# Editing an antibody Fv against a Streptomyces phosphopantetheine attachment site

The target is a Streptomyces sequence annotated as a phosphopantetheine attachment site, possibly one domain of a larger protein. The antibody sits on a leucine-rich helix and its neighboring loops, a hydrophobic patch with a largely acidic rim.

Target sequence: MTEDSVLKAVLAAVREVAPGAEISDDTALIAQRVIDSLSLLSLVSLLEKEFSVTIRDSEILPAHFESPLAVRAFLKSKGC

Starting Fv: VH: EVTLKESGPALVKPTQTLTLTCTFSGFSDNLFIYLDGWIRQPPGKALEWLANIQDDDRKYYNPSLKNRLTISKDTSKNQVVLTMTNMDPVDTATYYCARFADFRKFVWGQGTMVTVSS VL: DIQMTQSPSSLSASVGDRVTITCLASEDVRKLLAWYQQKPGKAPKLLIYAASSLESGVPSRFSGSGSGTDYTLTISSLQPEDFATYYCQQLFSRVLTFGGGTKVEIK

Predicted structure:
């Protein structure tokens, strides 16, 4: 059993918005352009639905979305 | 707030090349990922996407028009430029620029009417 | 290219009516879909992004739903200011195709 159910959900969401991309825990999502502004919009919406959380515009920062691990850490900070 | 203004000729003759410029102002330092695009709308007709350019200079074009379209940007002037060759009366439309910047928004210019006639 | 088929192309309705507009994509757009309202002489205004997320400042009578290829915009109780043309746009491919529009008119 893994406590990384959040990370698994993050990886699934990233693969949903970036089909065919090779995604690992530390993939540089923004720097390698795995996601762009349009897919980031959908990633945020998927995560809000999956975790029943509100992600404010002010929280959409490079440090929060730079990798699947960064997204996981951000979601945990919101109580997920 | 981000504002966009289209500029270019209101009247173009058939076969001429149209050049449109979109000038951006008011956006913040927090902008880290965005794309800019051009859309047109003939009078009484549907919106038609033309082209977009991303912050990393990747470019995408409407396939039915790609041989006629060129999009470029000049970040030092905060401008995006669309060039469309071989204009025809069917290209008469309102031309909009738009920026998908800051999460959750596609900010639009007010549009500029371009008429193609002799 | 992803084709967006929007229906109906026009409708007549009364204030207070529930209005439903549909958008059918030729392939799965994975909820990367926006809805716009456009009034004559104005640029389109974003209502809904990511299929179901309401844009800031948009009244709660507007809602979006759907997944895969089938998407719906609903106006739960039509108001006088809602008579306009509505467009869907898929944002999944970078060829950002629009639907044909739905004109909502006073009955």
């Amino acid at each position: 059993m893994t406590e990384d159910s959040v990370l698994k959900a993050v990886l699934a969401a990233v693969r949903e918005v970036a089909p065919g991309a090779e995604i690992s825990d530390d993939t540089a999502l923004i720097a390698q352009r795995v996601i762009d502004s349009l897919s980031l919009l959908s990633l945020v919406s998927l995560l809000e639905k999956e975790f029943s959380v509100t992600i404010r515009d002010s929280e959409i920062l490079p440090a929060h979305f730079e990798s699947p691990l960064a997204v996981r850490a951000f979601l945990k900070s919101k109580g997920c | 707030e981000v504002t966009l203004k289209e500029s270019g000729p209101a009247l173009v003759k058939p076969t001429q090349t149209l050049t449109l410029t979109c000038t951006f102002s008011g956006f913040s330092d927090n902008l880290f990922i965005y794309l800019d695009g051009w859309i047109r709308q003939p009078p009484g007709k549907a919106l038609e996407w033309l082209a977009n350019i991303q912050d990393d200079d990747r470019k995408y074009y409407n396939p039915s028009l790609k041989n006629r379209l060129t999009i470029s940007k000049d970040t030092s002037k905060n401008q995006v430029v669309l060039t469309m060759t071989n204009m025809d009366p069917v290209d008469t439309a309102t031309y909009y620029c738009a920026r998908f910047a800051d999460f959750r928004k596609f900010v639009w210019g007010q549009g500029t009417m371009v008429t193609v006639s002799s | 290219d992803i084709q967006m088929t929007q229906s109906p192309s026009s409708l007549s309705a009364s204030v207070g009516d529930r209005v439903t507009i549909t958008c059918l994509a030729s392939e799965d757009v994975r909820k990367l879909l926006a809805w716009y309202q456009q009034k004559p002489g104005k640029a389109p205004k974003l209502l809904i992004y990511a299929a179901s997320s309401l844009e800031s400042g948009v009244p709660s009578r507007f809602s979006g739903s759907g997944s895969g290829t089938d998407y719906t915009l609903t106006i739960s109780s039509l108001q006088p200011e809602d008579f306009a043309t509505y467009y869907c746009q898929q944002l999944f491919s970078r060829v950002l195709t629009f639907g044909g529009g739905t004109k909502v008119e006073i009955k």

Nothing here has been assayed: the structures and all effects on binding are model predictions.

Numbering is sequential along each chain, rather than by an antibody scheme. Antibody residues are marked heavy or light, and unmarked residues belong to the target. L38, L40 and L41 form the middle of the site, with R33 and D36 on one side and E48 and D57 on the other. I30, I60, L61 and P62 extend the hydrophobic surface into the loops.

Each variant is compared with the baseline, the best design so far, which is initially the starting Fv.

## 1. Heavy D55Q and heavy F103I

Heavy D55, in CDR-H2, forms a salt bridge with R33, while heavy F103, in CDR-H3, rests against I60. Replacing them with glutamine and isoleucine leaves predicted binding about the same, so the baseline stays.

Heavy Q55 has no lasting partner, and heavy I103 still reaches I60. The lost bridge may be dispensable because heavy D56 also pairs with R33.

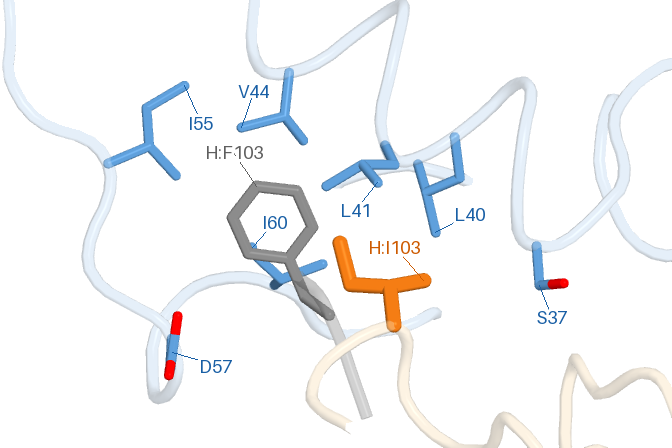
Heavy F103I, with the old side chain gray, the new one orange and target residues, including L41, D57 and I60, blue. Dashes in these pictures mark polar contacts in a single prediction; only those that persist from model to model count as bonds in the text.

## 2. Heavy D56N and heavy R104M

These edits remove charges. Heavy D56 pairs with R33, while heavy R104 bridges to E48 and D57, lies against L41 and hydrogen-bonds to the I55 backbone. The combination is computed to be unfavorable and is dropped.

The variant cannot be placed reliably on the target, so its contacts are unknown. Lost charge pairing is a plausible cause, though neither edit can be blamed individually.

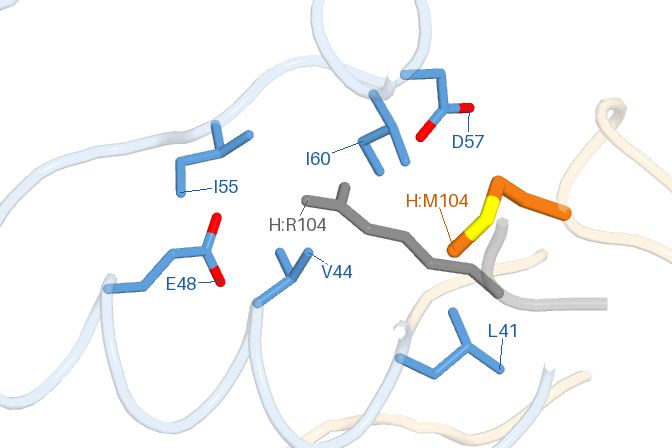
Heavy R104M near target L41, E48, I55 and D57.

## 3. Light A50L and light R94Y

Light A50, in CDR-L2, grazes S45. Light R94, in CDR-L3, forms a salt bridge with D36 and leans on L38. With leucine and tyrosine in their places, the computed effect is neutral, and neither edit is kept.

Light L50 reaches L41, while heavy R104 loses that contact. Light Y94 hydrogen-bonds to D36 and retains L38, and heavy R58 picks up a bridge to D36. These exchanges may simply balance.

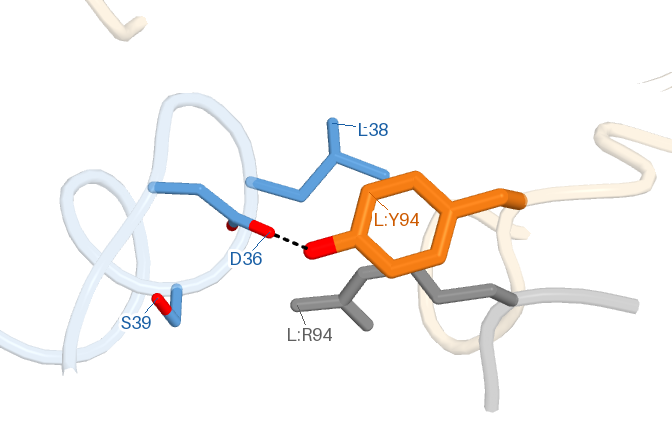
Light R94Y beside target D36, L38 and S39.

## 4. Light R94Q

The arginine that meets D36 and L38 now becomes a neutral glutamine. Predicted binding hardly moves, and the baseline is unchanged.

Light Q94 hydrogen-bonds to D36 and stays against L38, and heavy R58 again bridges to D36. A positive charge seems optional at light 94, perhaps because the heavy chain can supply one.

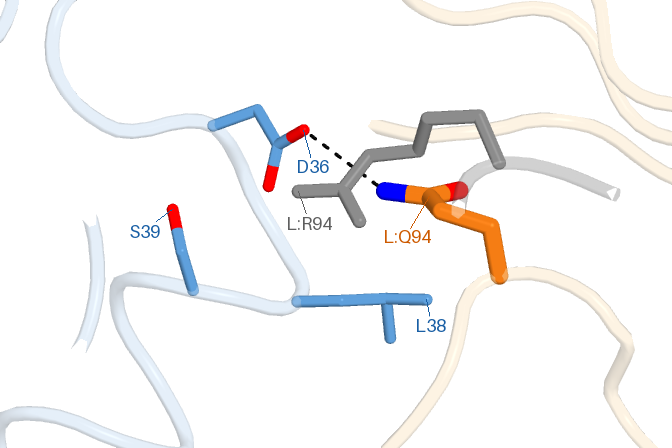
Light R94Q with target D36, L38 and S39.

## 5. Heavy I33F and light R94Y

Heavy I33, in CDR-H1, lies against D36 and S37. It becomes phenylalanine, while tyrosine again replaces light R94 beside D36 and L38. The variant is predicted to bind about as tightly as the baseline and is set aside.

Heavy F33 adds I30, R33, I35 and L40 to its neighbors, and light Y94 and heavy R58 engage D36 as before. Other contacts form elsewhere, but heavy F100 loses L41. A broader footprint does not guarantee a predicted gain.

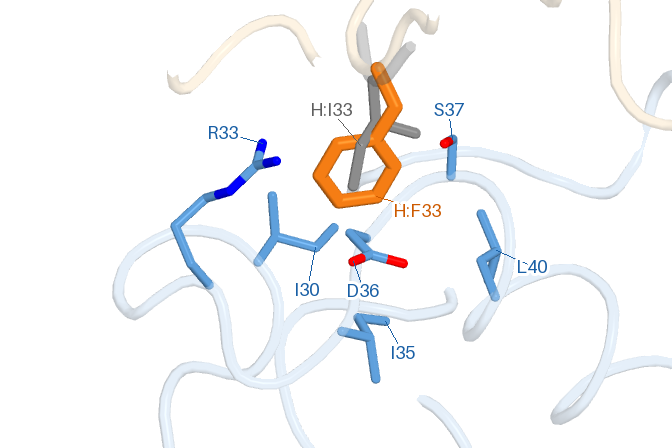
Heavy I33F among target I30, R33, I35, D36, S37 and L40.

## 6. Heavy F32V

The ring of heavy F32, in CDR-H1, contacts I30 and P62. Shrinking it to valine is computed to be neutral, so phenylalanine remains.

Heavy V32 makes no consistent contact, light L96 loses L38, and heavy R58 gains a bridge to D36. Either the phenylalanine contributes little or the new bridge compensates.

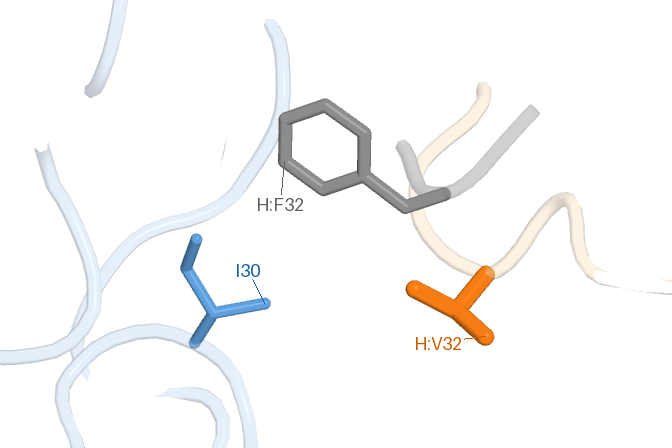
Heavy F32V near target I30, with the old binder superimposed on the new pose.

## 7. Heavy Y34T

Heavy Y34, also in CDR-H1, only brushes S37. Threonine makes no appreciable difference to predicted binding and is not adopted.

Heavy T34 is just as marginal against S37, suggesting that the interface depends little on this side chain.

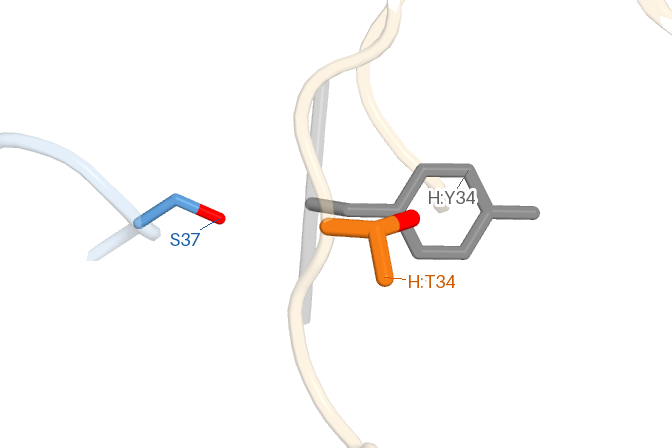
Heavy Y34T beside target S37.

## 8. Heavy F103Y

This edit adds a hydroxyl to the ring resting on I60. The computed result is level with the baseline, which stands.

Heavy Y103 gives up I60 and just skims D57, while light L96 loses L38. Together with variant 1, this suggests some latitude at heavy 103.

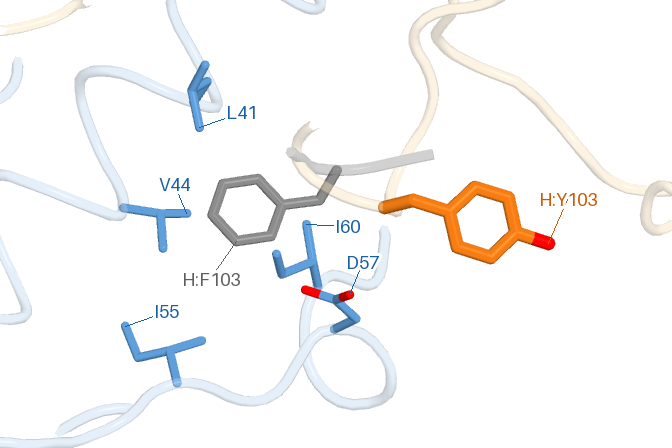
Heavy F103Y near target L41, D57 and I60.

## 9. Heavy F32W

The phenylalanine against I30 and P62 becomes tryptophan. This variant is predicted to bind more tightly and becomes the baseline.

Heavy W32 keeps those partners and adds L40, I60 and L61. The larger indole probably fills a hydrophobic surface that phenylalanine only borders, which would also explain why valine costs so little in variant 6.

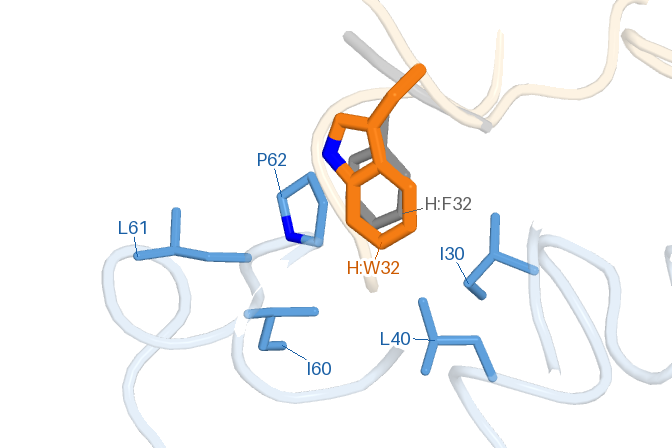
Heavy F32W among target I30, L40, I60, L61 and P62.

## 10. Heavy D102K

Heavy D102, in CDR-H3, makes glancing contact with D57, another acid. Reversing its charge has essentially no effect on computed binding, and the edit is left out.

Heavy K102 lies against D57 without forming a salt bridge, and heavy D55 loses its bridge to R33. Any benefit from the opposite charge may be small or offset.

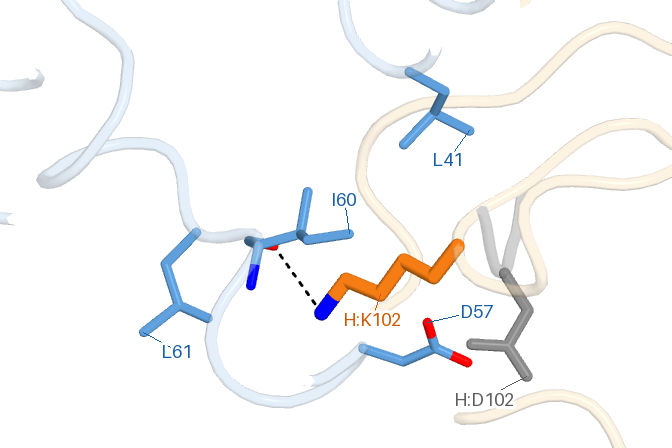
Heavy D102K near target D57, I60 and L61.

## 11. Heavy W32L and light R30H

Heavy W32 spans I30, L40, I60, L61 and P62, and light R30, in CDR-L1, pairs with E16 in this baseline. With leucine and histidine substituted, the Fv is predicted to bind more weakly. Both edits are discarded.

Heavy L32 leaves the hydrophobic patch and merely grazes R33, while light H30 scarcely reaches E16. Lost packing fits the earlier results at heavy 32, but the missing salt bridge may contribute too.

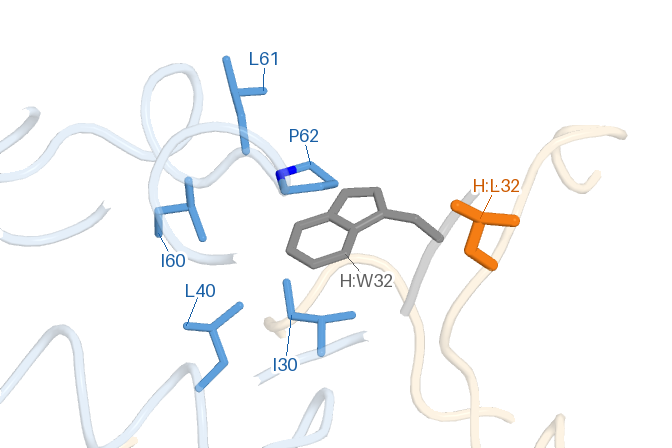
Heavy W32L with target I30, L40, I60, L61 and P62.

## 12. Light S53R and light R94H

Light S53, in CDR-L2, hydrogen-bonds to S45 in the starting Fv but has no regular partner in this baseline. Light R94 still meets D36 and L38. The paired edit is computed to be favorable, and both changes enter the baseline.

Light R53 forms a salt bridge with E48, and light H94 hydrogen-bonds to D36 while retaining L38. Elsewhere, heavy I33 reaches I30, light R30 reaches L46, and light Y49 hydrogen-bonds to D57. Since the other variants at light 94 are neutral, the E48 bridge is a tempting explanation, but neither edit is tested alone.

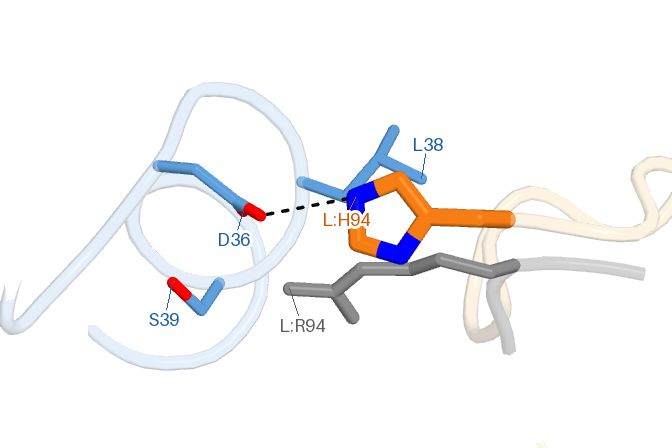
Light R94H beside target D36, L38 and S39.

## 13. Light F92K

Light F92, in CDR-L3, initially contacts P19 but by now only brushes S42. Lysine here yields a variant predicted to bind more tightly, and it is carried forward.

Light K92 makes only faint contact with L38 and S42, so the contacts do not explain the gain. Lysine may suit an exposed position near an acidic target, but that is conjecture.

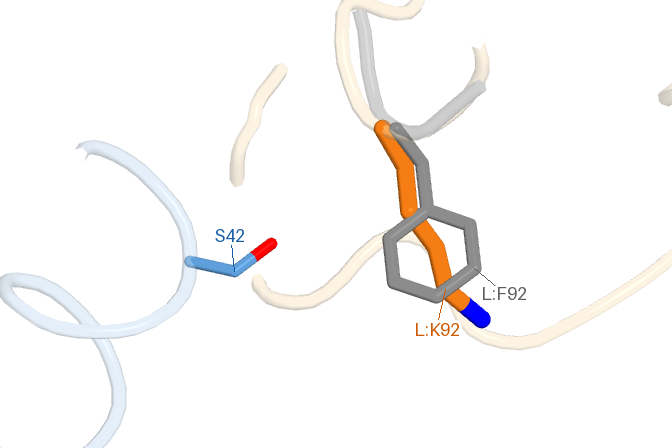
Light F92K near target S42.

## 14. Heavy R104K

Heavy R104 bridges to E48 and D57, hydrogen-bonds to the I55 backbone and lies along L41 and I60. Exchanging it for lysine is computed to be strongly unfavorable, so arginine stays.

Heavy K104 retains only the D57 bridge. Farther away, heavy Q54 loses its packing against D36, and heavy D56 loses its bridge to R33. Charge alone appears insufficient: arginine's flat guanidinium can donate hydrogen bonds across a span that lysine's compact amine cannot cover.

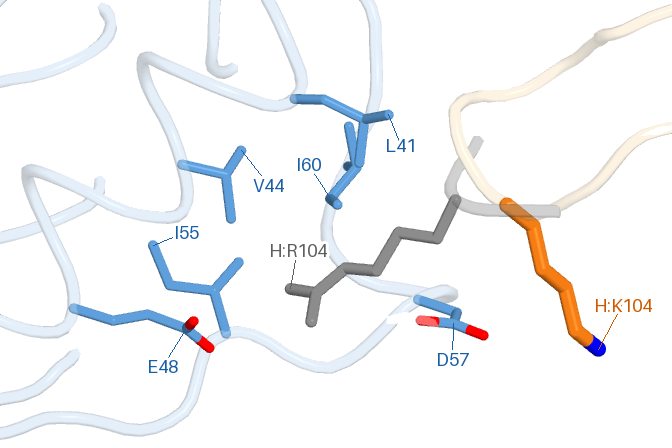
Heavy R104K among target L41, E48, I55, D57 and I60.

## 15. Light V95Q

Light V95, in CDR-L3, has no persistent contact with the target. Glutamine is computed to be neutral, and the baseline keeps valine.

Light Q95 finds no partner either, which probably explains the indifference.

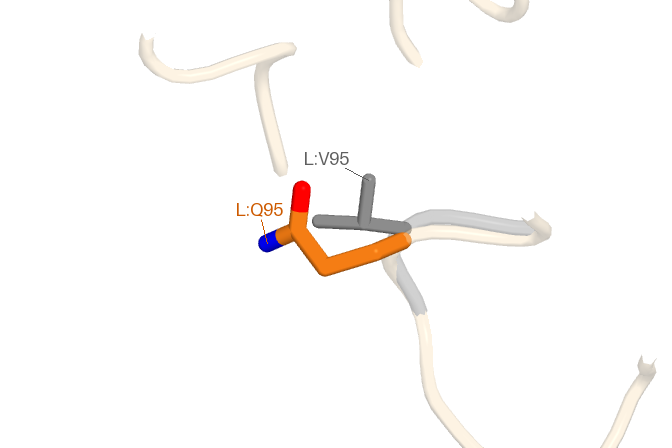
Light V95Q, with no target residue near enough to be shown.

## 16. Heavy F100L

Heavy F100, in CDR-H3, sits against S37, L38 and L41 on the central helix. The leucine variant is predicted to bind more tightly and takes over as the baseline.

Heavy L100 retains only L41, while heavy F103 gains contact with D57 and light R30 hydrogen-bonds to S42. The smaller side chain may let the surrounding loops settle more comfortably against the target.

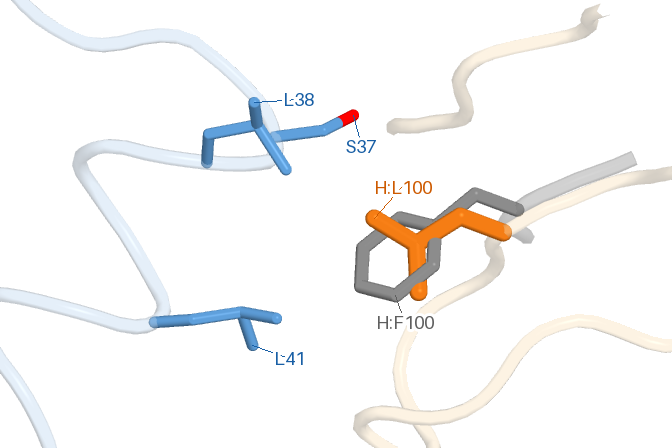
Heavy F100L beside target S37, L38 and L41.

## The resulting Fv and what the target favors

The best design overall is variant 16, carrying heavy F32W, heavy F100L, light S53R, light F92K and light R94H. It is predicted to bind much more tightly than the starting Fv, and its interface is modelled with confidence.

Final Fv: VH: EVTLKESGPALVKPTQTLTLTCTFSGFSDNLWIYLDGWIRQPPGKALEWLANIQDDDRKYYNPSLKNRLTISKDTSKNQVVLTMTNMDPVDTATYYCARLADFRKFVWGQGTMVTVSS VL: DIQMTQSPSSLSASVGDRVTITCLASEDVRKLLAWYQQKPGKAPKLLIYAASRLESGVPSRFSGSGSGTDYTLTISSLQPEDFATYYCQQLKSHVLTFGGGTKVEIK

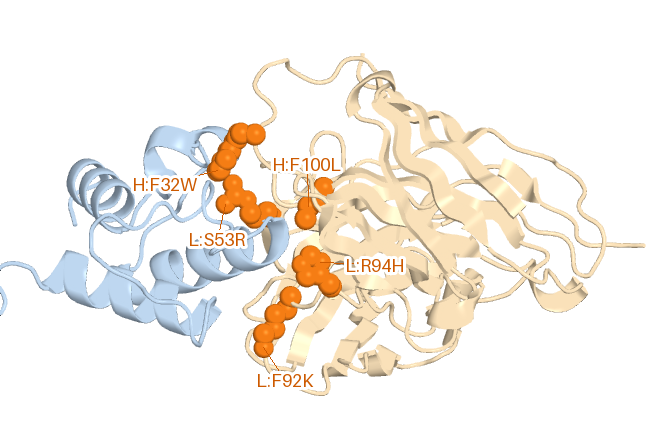
The final complex, with the target pale blue, the Fv pale orange and side chains that differ from the start as orange spheres.

The predictions most clearly favor arginine at heavy 104, linking E48, D57 and the I55 backbone, and tryptophan at heavy 32, covering I30, L40, I60, L61 and P62. Along the central helix they favor moderately sized hydrophobic side chains: leucine outperforms phenylalanine at heavy 100, while the unedited heavy L35, light L32 and light L96 help cover L38 and L41.

At the rim, the favored design offers complementary polar groups, with heavy D56 against R33, light R30 against E16 and a hydrogen-bond donor at light 94 against D36. Lysine is preferred to phenylalanine at light 92 for unclear reasons. The case for light R53 is less certain, since it arrives with another edit and its E48 bridge is absent from the final interface.

The predictions argue against replacing heavy R104, even with lysine, and against giving up heavy W32 and light R30 together. They also offer little reward for merely adding contacts around heavy 33, or for the edits at peripheral heavy 34 and light 95.